Student: Which surface of the target does the binder cover?

Tutor: A mostly helical face of the exodeoxyribonuclease VII small subunit from Bacteroidales, rich in glutamates and other polar residues. The binder is an antibody Fv. All structures and outcomes here come from computation, not measurement.

Student: The target sequence is: MEEDINKLTYSEAVGELEHIVQQMQSNDCSIDNLSKLTARSLQLLKVCKAKLTTTDEELKKILKELDDNK

The starting design is: VH: QVQLVESGAEVKKPGSSVKVSCKASGGRFRYFLVSWVRQAPGRGLEWMGRFLVAYDKANYAQNFPGRVTITADKSTSTVYMELRSLTSDDTAVYYCARTLPSGAMYVWGQGTMVTVSS VL: AIRMTQSPSTLSASVGDRVTITCRASQTVYDRLAWYQQKPGKAPKLLIYDADILESGVPSRFSGSGSGTEFTLTISSLQPDDFATYYCQQGDEDGLSTFGQGTRLEIK

Backbone model:
């Protein structure tokens, strides 16, 4: 049931990552969803890294914010 | 938390245009994908189009040929939907929604009632 | 455009019942399927996305299943707050989207 994640634009992948992080930080996140969300987030990070060409600074900022929120 | 606040209700005459605004707060507006959906009284949901802010790119439903324009202003974190050549069939509540790439709409504006009457 | 057909159009049920609503796509949408709940005078609320992922804050009695062209929303034990209209919705590879026509769930 995987989408072709490689068809996402950089902006779409970052937007989806933001949603997944909010989902994971929620008190309502079910254990069943957590596994799927974790796998999806790892795939999205790989896509972002592979698509990174000229906006490296913005990705670094987002990654720093994710680390700071842990 | 991301919130979307839409502009107020409008009463329009046939043949005119309406431009509804959708102001975002929270999140990183640059990475937003925003959809517009309308609902005529007593009717179902009708997808109108979407806008990918980072690329200034829109996709439109085919049932509004040439009548819809969706734009964004990054400086005010606002998305706009303009519907032209209004008829009474365009009387509806217009929603904006922050959207995943898969199309799922997880944050909604409160809706803007647009009434088209002579 | 991909057509989405929901069944039934109207469903009468009692508190405590298990209810299912079906959505069929005219061509495969893979798992790009969402379910929404809407009450009169309010914006729709996302329940399920990617066919089977529960949105944050949605009660666990809601679940989604299916892939490809046939999808199901299930409410395992109907509560008074669940009487509403339900919509399925797909997003395609070209960034276009369509909704099903809706299913009105009413008290029996």
């Amino acid at each position: 049931m995987e989408e072709d994640i490689n068809k996402l634009t950089y902006s779409e992948a970052v937007g989806e990552l933001e949603h997944i992080v909010q989902q994971m930080q929620s008190n309502d996140c079910s254990i069943d969803n957590l596994s799927k969300l974790t796998a999806r987030s790892l795939q999205l990070l790989k896509v972002c890294k592979a698509k990174l060409t000229t906006t490296d600074e913005e990705l670094k900022k987002i990654l720093k914010e994710l680390d700071d929120n842990k | 938390q991301v919130q979307l606040v839409e502009s107020g209700a409008e009463v329009k005459k046939p043949g005119s245009s309406v431009k509804v605004s959708c102001k975002a707060s929270g999140g990183r507006f640059r990475y937003f994908l925003v959809s517009w959906v309308r609902q005529a009284p007593g009717r179902g949901l009708e997808w109108m189009g979407r806008f990918l802010v980072a690329y200034d790119k829109a996709n439109y439903a085919q049932n509004f040929p040439g009548r819809v324009t969706i734009t964004a202003d990054k400086s005010t974190s606002t998305v706009y939907m303009e519907l032209r050549s209004l008829t009474s069939d365009d009387t509806a509540v217009y929603y904006c929604a922050r959207t995943l790439p898969s199309g799922a709409m997880y944050v909604w504006g409160q809706g803007t009632m647009v009434t088209v009457s002579s | 455009a991909i057509r989405m057909t929901q069944s039934p159009s109207t469903l009468s049920a009692s508190v405590g019942d298990r209810v299912t609503i079906t959505c069929r796509a005219s061509q495969t949408v893979y798992d790009r399927l969402a379910w929404y709940q809407q009450k009169p005078g309010k914006a729709p609320k996302l329940l399920i996305y990617d066919a089977d992922i529960l949105e944050s804050g949605v009660p666990s009695r809601f679940s989604g299943s299916g892939s490809g062209t046939e999808f199901t929303l299930t409410i395992s034990s109907l509560q008074p707050d669940d009487f509403a209209t339900y919509y399925c919705q797909q997003g395609d590879e070209d960034g276009l989207s369509t909704f099903g026509q809706g299913t009105r769930l009413e008290i029996k």

How do we refer to their residues?

Tutor: H: marks the binder's heavy chain and L: its light chain, while target residues have no prefix. Numbering is sequential along each chain. Each trial mutates the best design so far, called the template.

Student: Trial 1 makes H:R98W and L:D31A. H:R98, in CDR-H3, forms a salt bridge with E18, while L:D31, in CDR-L1, rests against M1 near E3. What happens?

Tutor: The pair is predicted to be very harmful, and no reliable pose emerges. Tryptophan cannot replace arginine's charge opposite E18, a plausible cause, though either mutation could contribute.

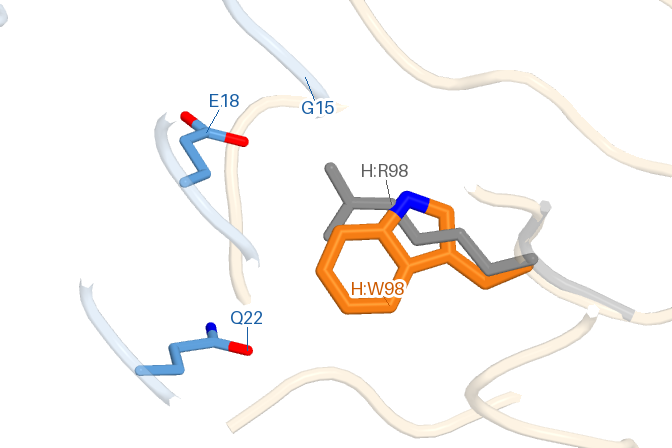
H:R98W laid onto the template's pose near G15, E18 and Q22, with the old side chain gray, the new one orange and target residues blue. These views use one predicted model apiece and draw its polar contacts as dashes; a bond that most other predictions lack is treated as absent in the text.

Student: Trial 2 combines H:Y31K and H:R50T. The CDR-H1 tyrosine lies against Y10, S11 and V14, and the CDR-H2 arginine pairs with E12.

Tutor: This variant is far less likely to bind, by the model, which cannot place it with confidence. Giving up an aromatic surface and a salt bridge together probably costs too much.

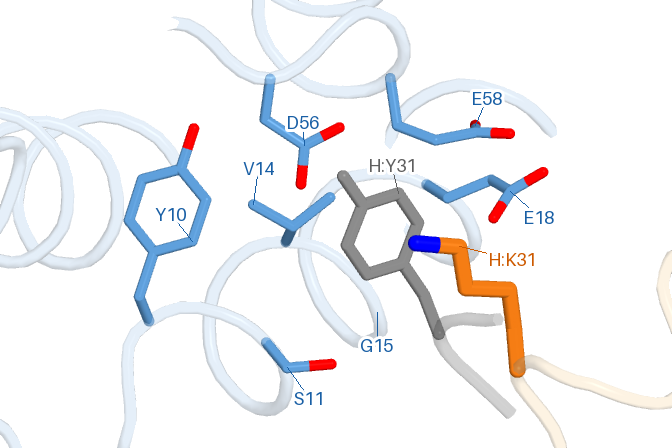
H:Y31K with target residues Y10, S11, V14, G15, E18, D56 and E58.

Student: Trial 3 is L:E55Q alone, in CDR-L2, where the glutamate hydrogen-bonds to the target's H19.

Tutor: The calculation strongly disfavors it and finds no dependable pose. Glutamine is similar in size but neutral, which suggests that the carboxylate matters beside this histidine.

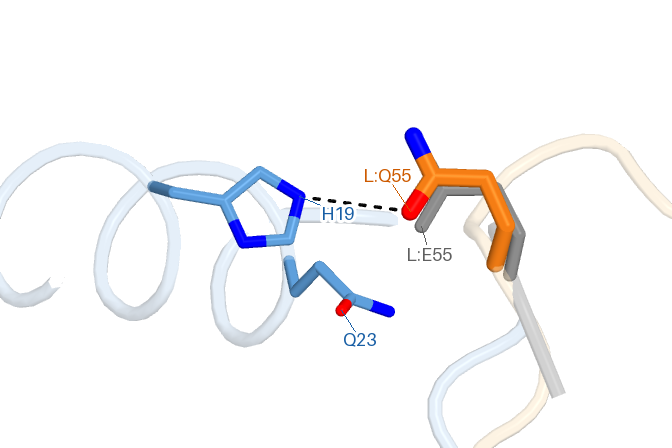
L:E55Q with the target's H19 and Q23.

Student: What about trial 4, H:Y55V with L:D31L? H:Y55, in CDR-H2, covers T9 and S11, and L:D31 touches M1.

Tutor: It is far inferior by the score, with its placement uncertain. Both mutations put purely hydrocarbon side chains near polar residues, but their effects cannot be separated.

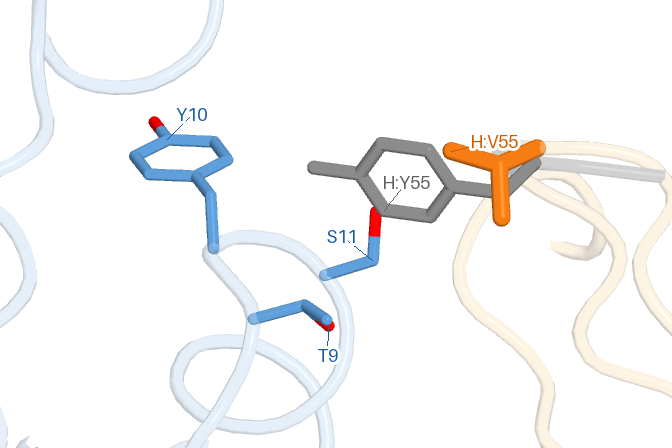
H:Y55V laid onto the template's pose beside T9, Y10 and S11.

Student: Trial 5 makes L:D52L and L:I53H in CDR-L2. Both old residues meet K36, the aspartate through a salt bridge and the isoleucine through packing.

Tutor: The modelled interface deteriorates sharply, leaving no trustworthy pose. Lysine offers a charged tip and a hydrocarbon stem, and these mutations may remove a suitable partner for each.

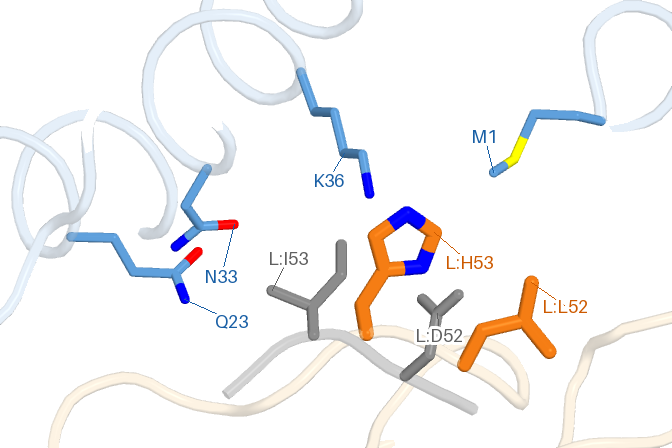
L:D52L and L:I53H with M1, Q23, N33 and K36.

Student: Trial 6, L:Y49N, changes a framework tyrosine that hydrogen-bonds to Q23.

Tutor: That is predicted to be harmful. Asparagine makes no lasting target contact, and the backbone bond from L:L54 to Q23 also disappears. The shorter side chain probably cannot span the gap.

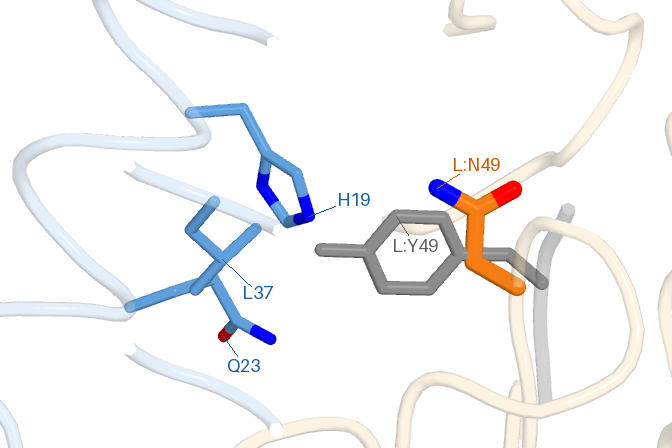
L:Y49N with the target's H19, Q23 and L37.

Student: Trial 7 pairs H:Y55T with L:I53L, changing the tyrosine over T9 and S11 and the isoleucine against K36.

Tutor: The calculation favors it, so both mutations enter the template. H:T55 holds no steady contact, whereas L:L53 reaches N33 as well as K36. L:S56 gains packing against Q23, though L:Y49 and L:L54 lose their hydrogen bonds to it. Leucine's branching may fit better, but neither mutation is tested alone.

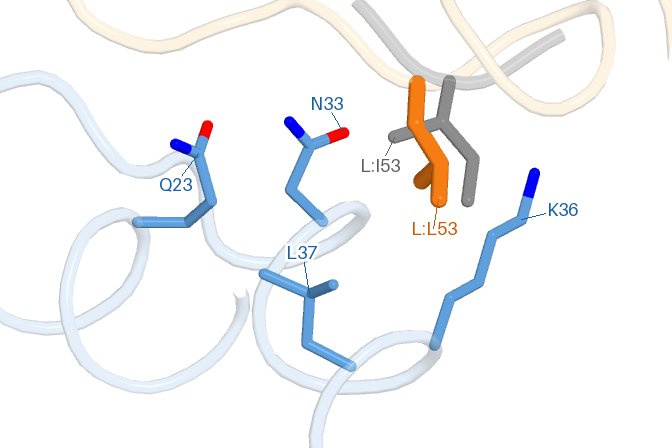
L:I53L with Q23, N33, K36 and L37.

Student: Trial 8 reverses a charge in CDR-H1 with H:R28D. The arginine pairs with E18 and leans on E58.

Tutor: The reversal is predicted to be harmless, without a clear gain, so the template stays. Aspartate only grazes E18, and H:Y31 picks up contact with Y10. This salt bridge seems dispensable, perhaps because H:R98 also pairs with E18.

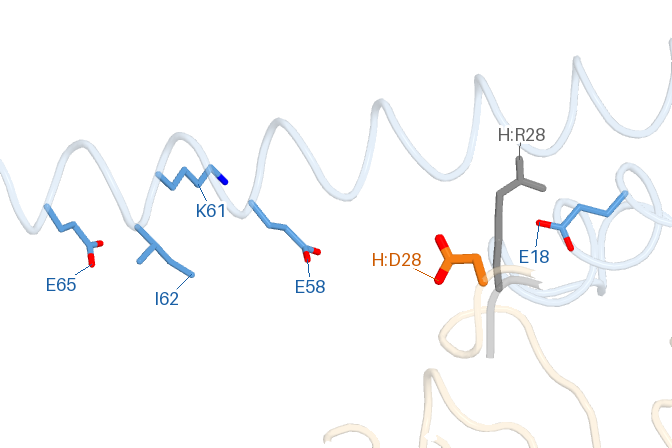
H:R28D with E18, E58, K61, I62 and E65.

Student: Trial 9 makes H:L100S and L:L53D. The first leucine, in CDR-H3, sits against E16 and H19, and the second against N33 and K36.

Tutor: Binding is much less likely, by the model, and no convincing pose remains. Losing two leucines' worth of packing is a reasonable explanation, since even polar target residues have nonpolar surfaces to cover.

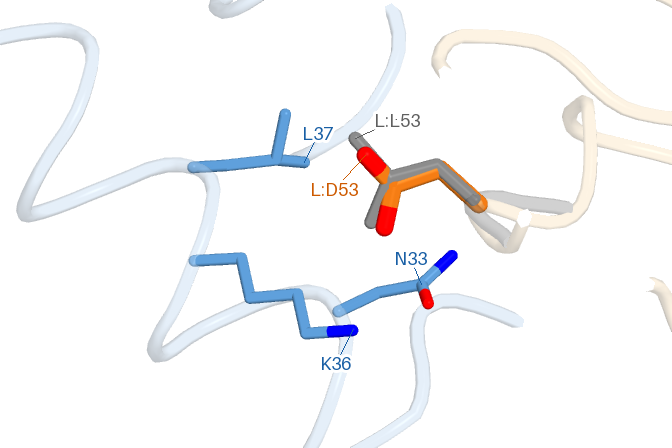
L:L53D laid onto the template's pose near N33, K36 and L37.

Student: Trial 10 brings H:A54G in CDR-H2 and H:S102R in CDR-H3. The alanine brushes S11, and the serine has no regular target partner.

Tutor: The result is superior by the score and becomes the template. Glycine still only brushes S11, H:Y31 gains packing against Y10, and H:R102 lies near R40, a like charge. These contacts do not readily explain the gain.

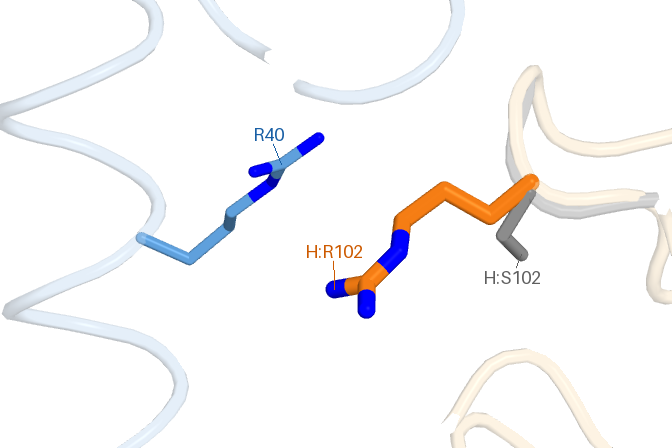
H:S102R with the target's R40.

Student: Trial 11 is H:G27Y, at a CDR-H1 glycine without a stable target contact.

Tutor: It is disfavored by the calculation. Tyrosine hardly reaches E18, although H:K57 gains a salt bridge to E12. The contacts leave the loss unexplained; the loop may need glycine's flexibility.

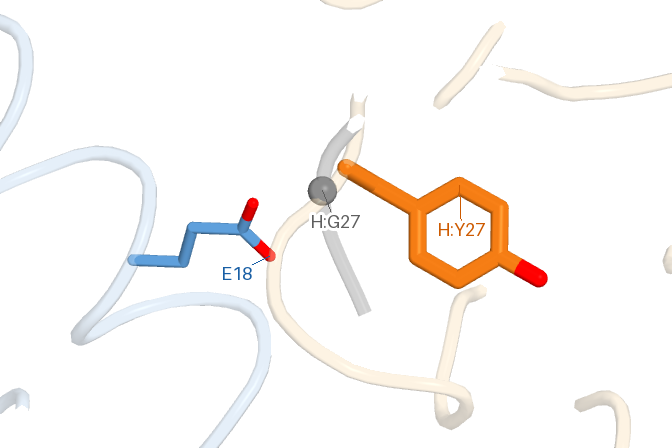
H:G27Y with the target's E18.

Student: Trial 12 tries H:L100E and L:L53F, at the leucines that cover E16 and H19, and N33 and K36, respectively.

Tutor: Together they are predicted to be very harmful. H:E100 touches and hydrogen-bonds to H19 but brings its negative charge close to E16. L:F53 keeps leucine's partners and adds L37. Repulsion from E16 may outweigh the added contacts, though phenylalanine's bulk could also contribute.

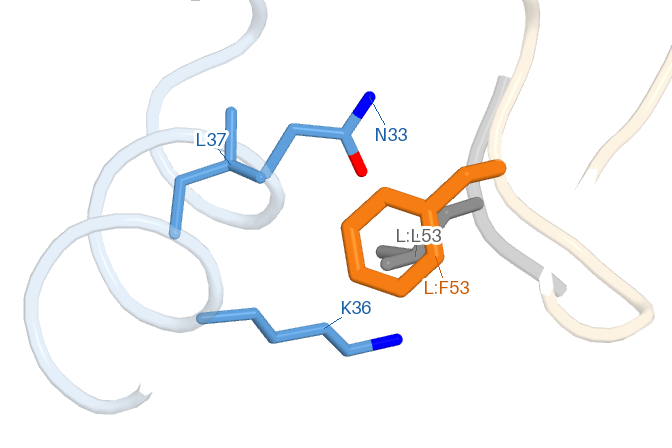
L:L53F with N33, K36 and L37.

Student: Trial 13 makes H:R28Y and H:R30T in CDR-H1. H:R28 now lies along E18, E58 and I62, with a salt bridge to E18, while H:R30 pairs with E58.

Tutor: By the score it is about level, and the template is unchanged. Tyrosine preserves the packing, while threonine just skims S11. Neither salt bridge appears essential.

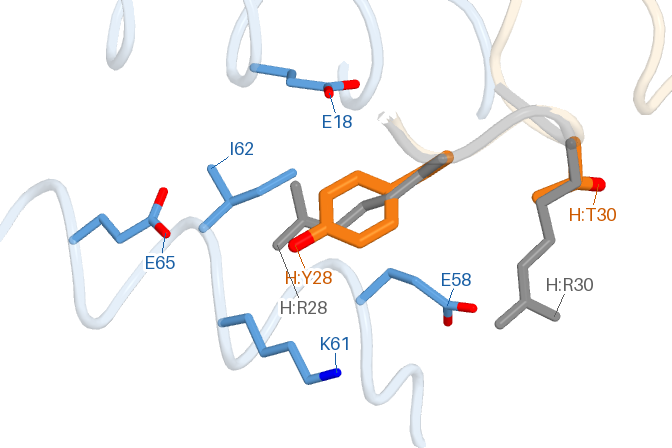
H:R28Y and H:R30T with E18, E58, K61, I62 and E65.

Student: Trial 14 combines L:R32K and L:L53I. The CDR-L1 arginine has no steady target contact, and the leucine meets N33 and K36.

Tutor: The modelled interface deteriorates. Lysine finds no partner either, and isoleucine keeps K36 but loses N33. That fits a preference for leucine, although this trial does not isolate it.

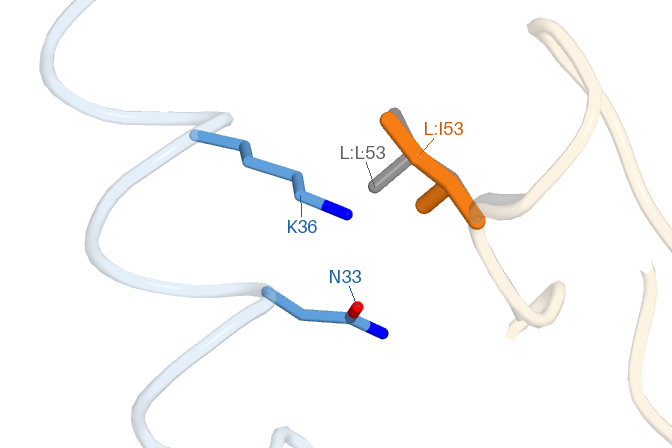
L:L53I with N33 and K36.

Student: Trial 15 has H:Y31F and L:E55L. The tyrosine packs against Y10, S11, V14 and E58 and hydrogen-bonds to D56. The glutamate hydrogen-bonds to H19 and Q23.

Tutor: This design is inferior by the score. Phenylalanine retains the packing without the bond to D56, and leucine scarcely meets H19 and Q23. H:R30 gains a salt bridge to D56 and L:Y49 a hydrogen bond to H19, apparently too little to replace the lost polar contacts.

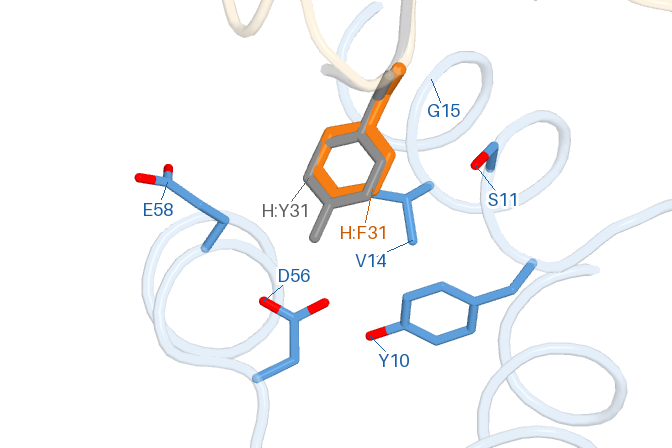
H:Y31F with Y10, S11, V14, G15, D56 and E58.

Student: Trial 16 makes H:R98H and L:E55M, changing the salt-bridge partner of E18 and the hydrogen-bond partner of H19 and Q23.

Tutor: The calculation disfavors it heavily. H:H98 loses hold of the target, and methionine merely rests against H19. L:Y49 gains bonds to H19 and Q23, but L:S56 loses its bonds to Q23, and H:Y31 leaves Y10. As in trials 1 and 3, the original charges seem important.

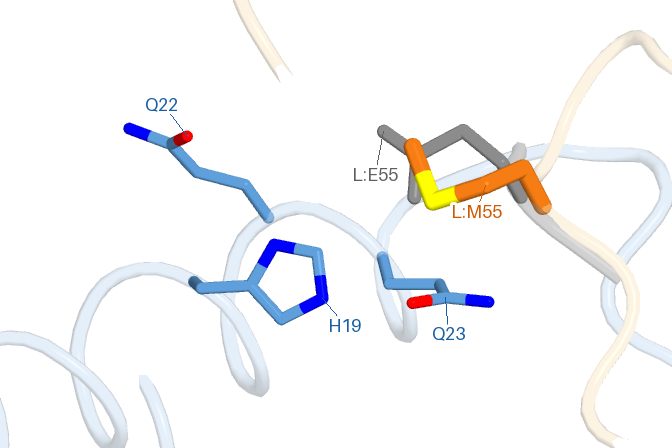
L:E55M with the target's H19, Q22 and Q23.

Student: Trial 17 pairs L:R32K with L:E93K. The arginine lacks a regular partner, while the CDR-L3 glutamate forms a salt bridge with K7.

Tutor: The variant is about as likely to bind, by the model, and is not carried forward. L:K32 touches E3, and L:K93 makes no lasting contact. The K7 bridge may matter little, or the new contact may offset its loss.

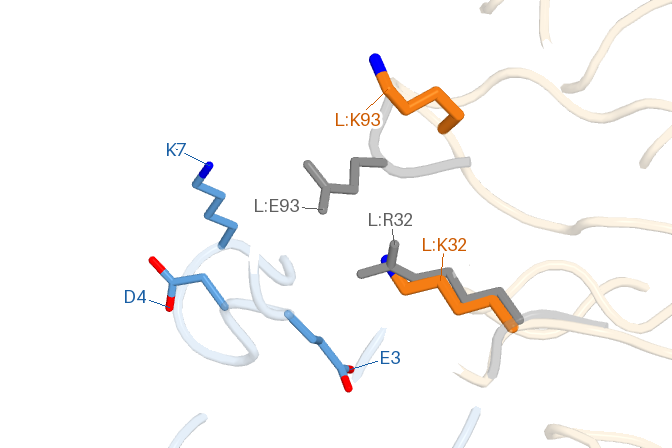
L:R32K and L:E93K with E3, D4 and K7.

Student: Trial 18 is H:T55D, where the CDR-H2 threonine only grazes S11.

Tutor: The modelled interface improves, and the mutation joins the template. Aspartate hydrogen-bonds to T9 and S11 and packs against T9. Elsewhere, L:Y30 gains contact with E2 and H:L52 loses T9. A carboxylate accepts hydrogen bonds well, which probably suits these hydroxyl-bearing residues.

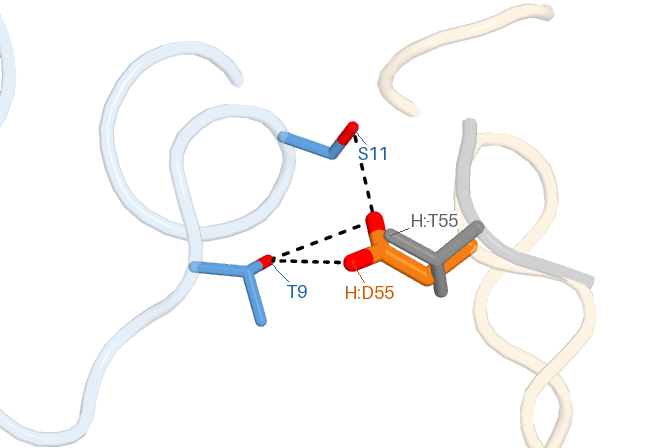
H:T55D with T9 and S11.

Student: Which design is best overall?

Tutor: The one from trial 18, which carries H:A54G, H:Y55D, H:S102R and L:I53L relative to the start. It is far superior to the start by the score, with a confidently predicted interface. Here H:R102 also forms a salt bridge with E3, while remaining near R40.

Its sequence is: VH: QVQLVESGAEVKKPGSSVKVSCKASGGRFRYFLVSWVRQAPGRGLEWMGRFLVGDDKANYAQNFPGRVTITADKSTSTVYMELRSLTSDDTAVYYCARTLPRGAMYVWGQGTMVTVSS VL: AIRMTQSPSTLSASVGDRVTITCRASQTVYDRLAWYQQKPGKAPKLLIYDADLLESGVPSRFSGSGSGTEFTLTISSLQPDDFATYYCQQGDEDGLSTFGQGTRLEIK

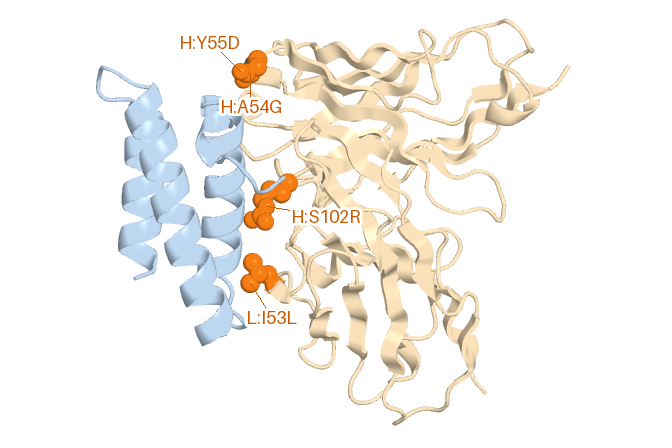
The whole final complex, with the target pale blue, the binder pale orange and side chains that differ from the start as orange spheres.

Student: So what does this target want from a binder?

Tutor: The predictions favor well-placed charges supported by packing. The clearest evidence, from single mutations, supports glutamate at L:55 for H19 and Q23, aspartate at H:55 for T9 and S11, tyrosine at L:49 and glycine at H:27.

Paired mutations suggest, less firmly, arginines at H:98 and H:50 facing E18 and E12, tyrosine at H:31 over Y10, S11 and V14, and aspartate at L:52 for K36. They also point to leucines at H:100, against E16 and H19, and at L:53, against N33 and K36. H:G54 and H:R102 are favored together, while H:28, H:30 and L:93 appear tolerant of change.

The predictions argue against neutralizing L:E55 or H:R98, shortening L:Y49, adding bulk at H:27, or trading those leucines for polar residues, particularly an acid beside E16.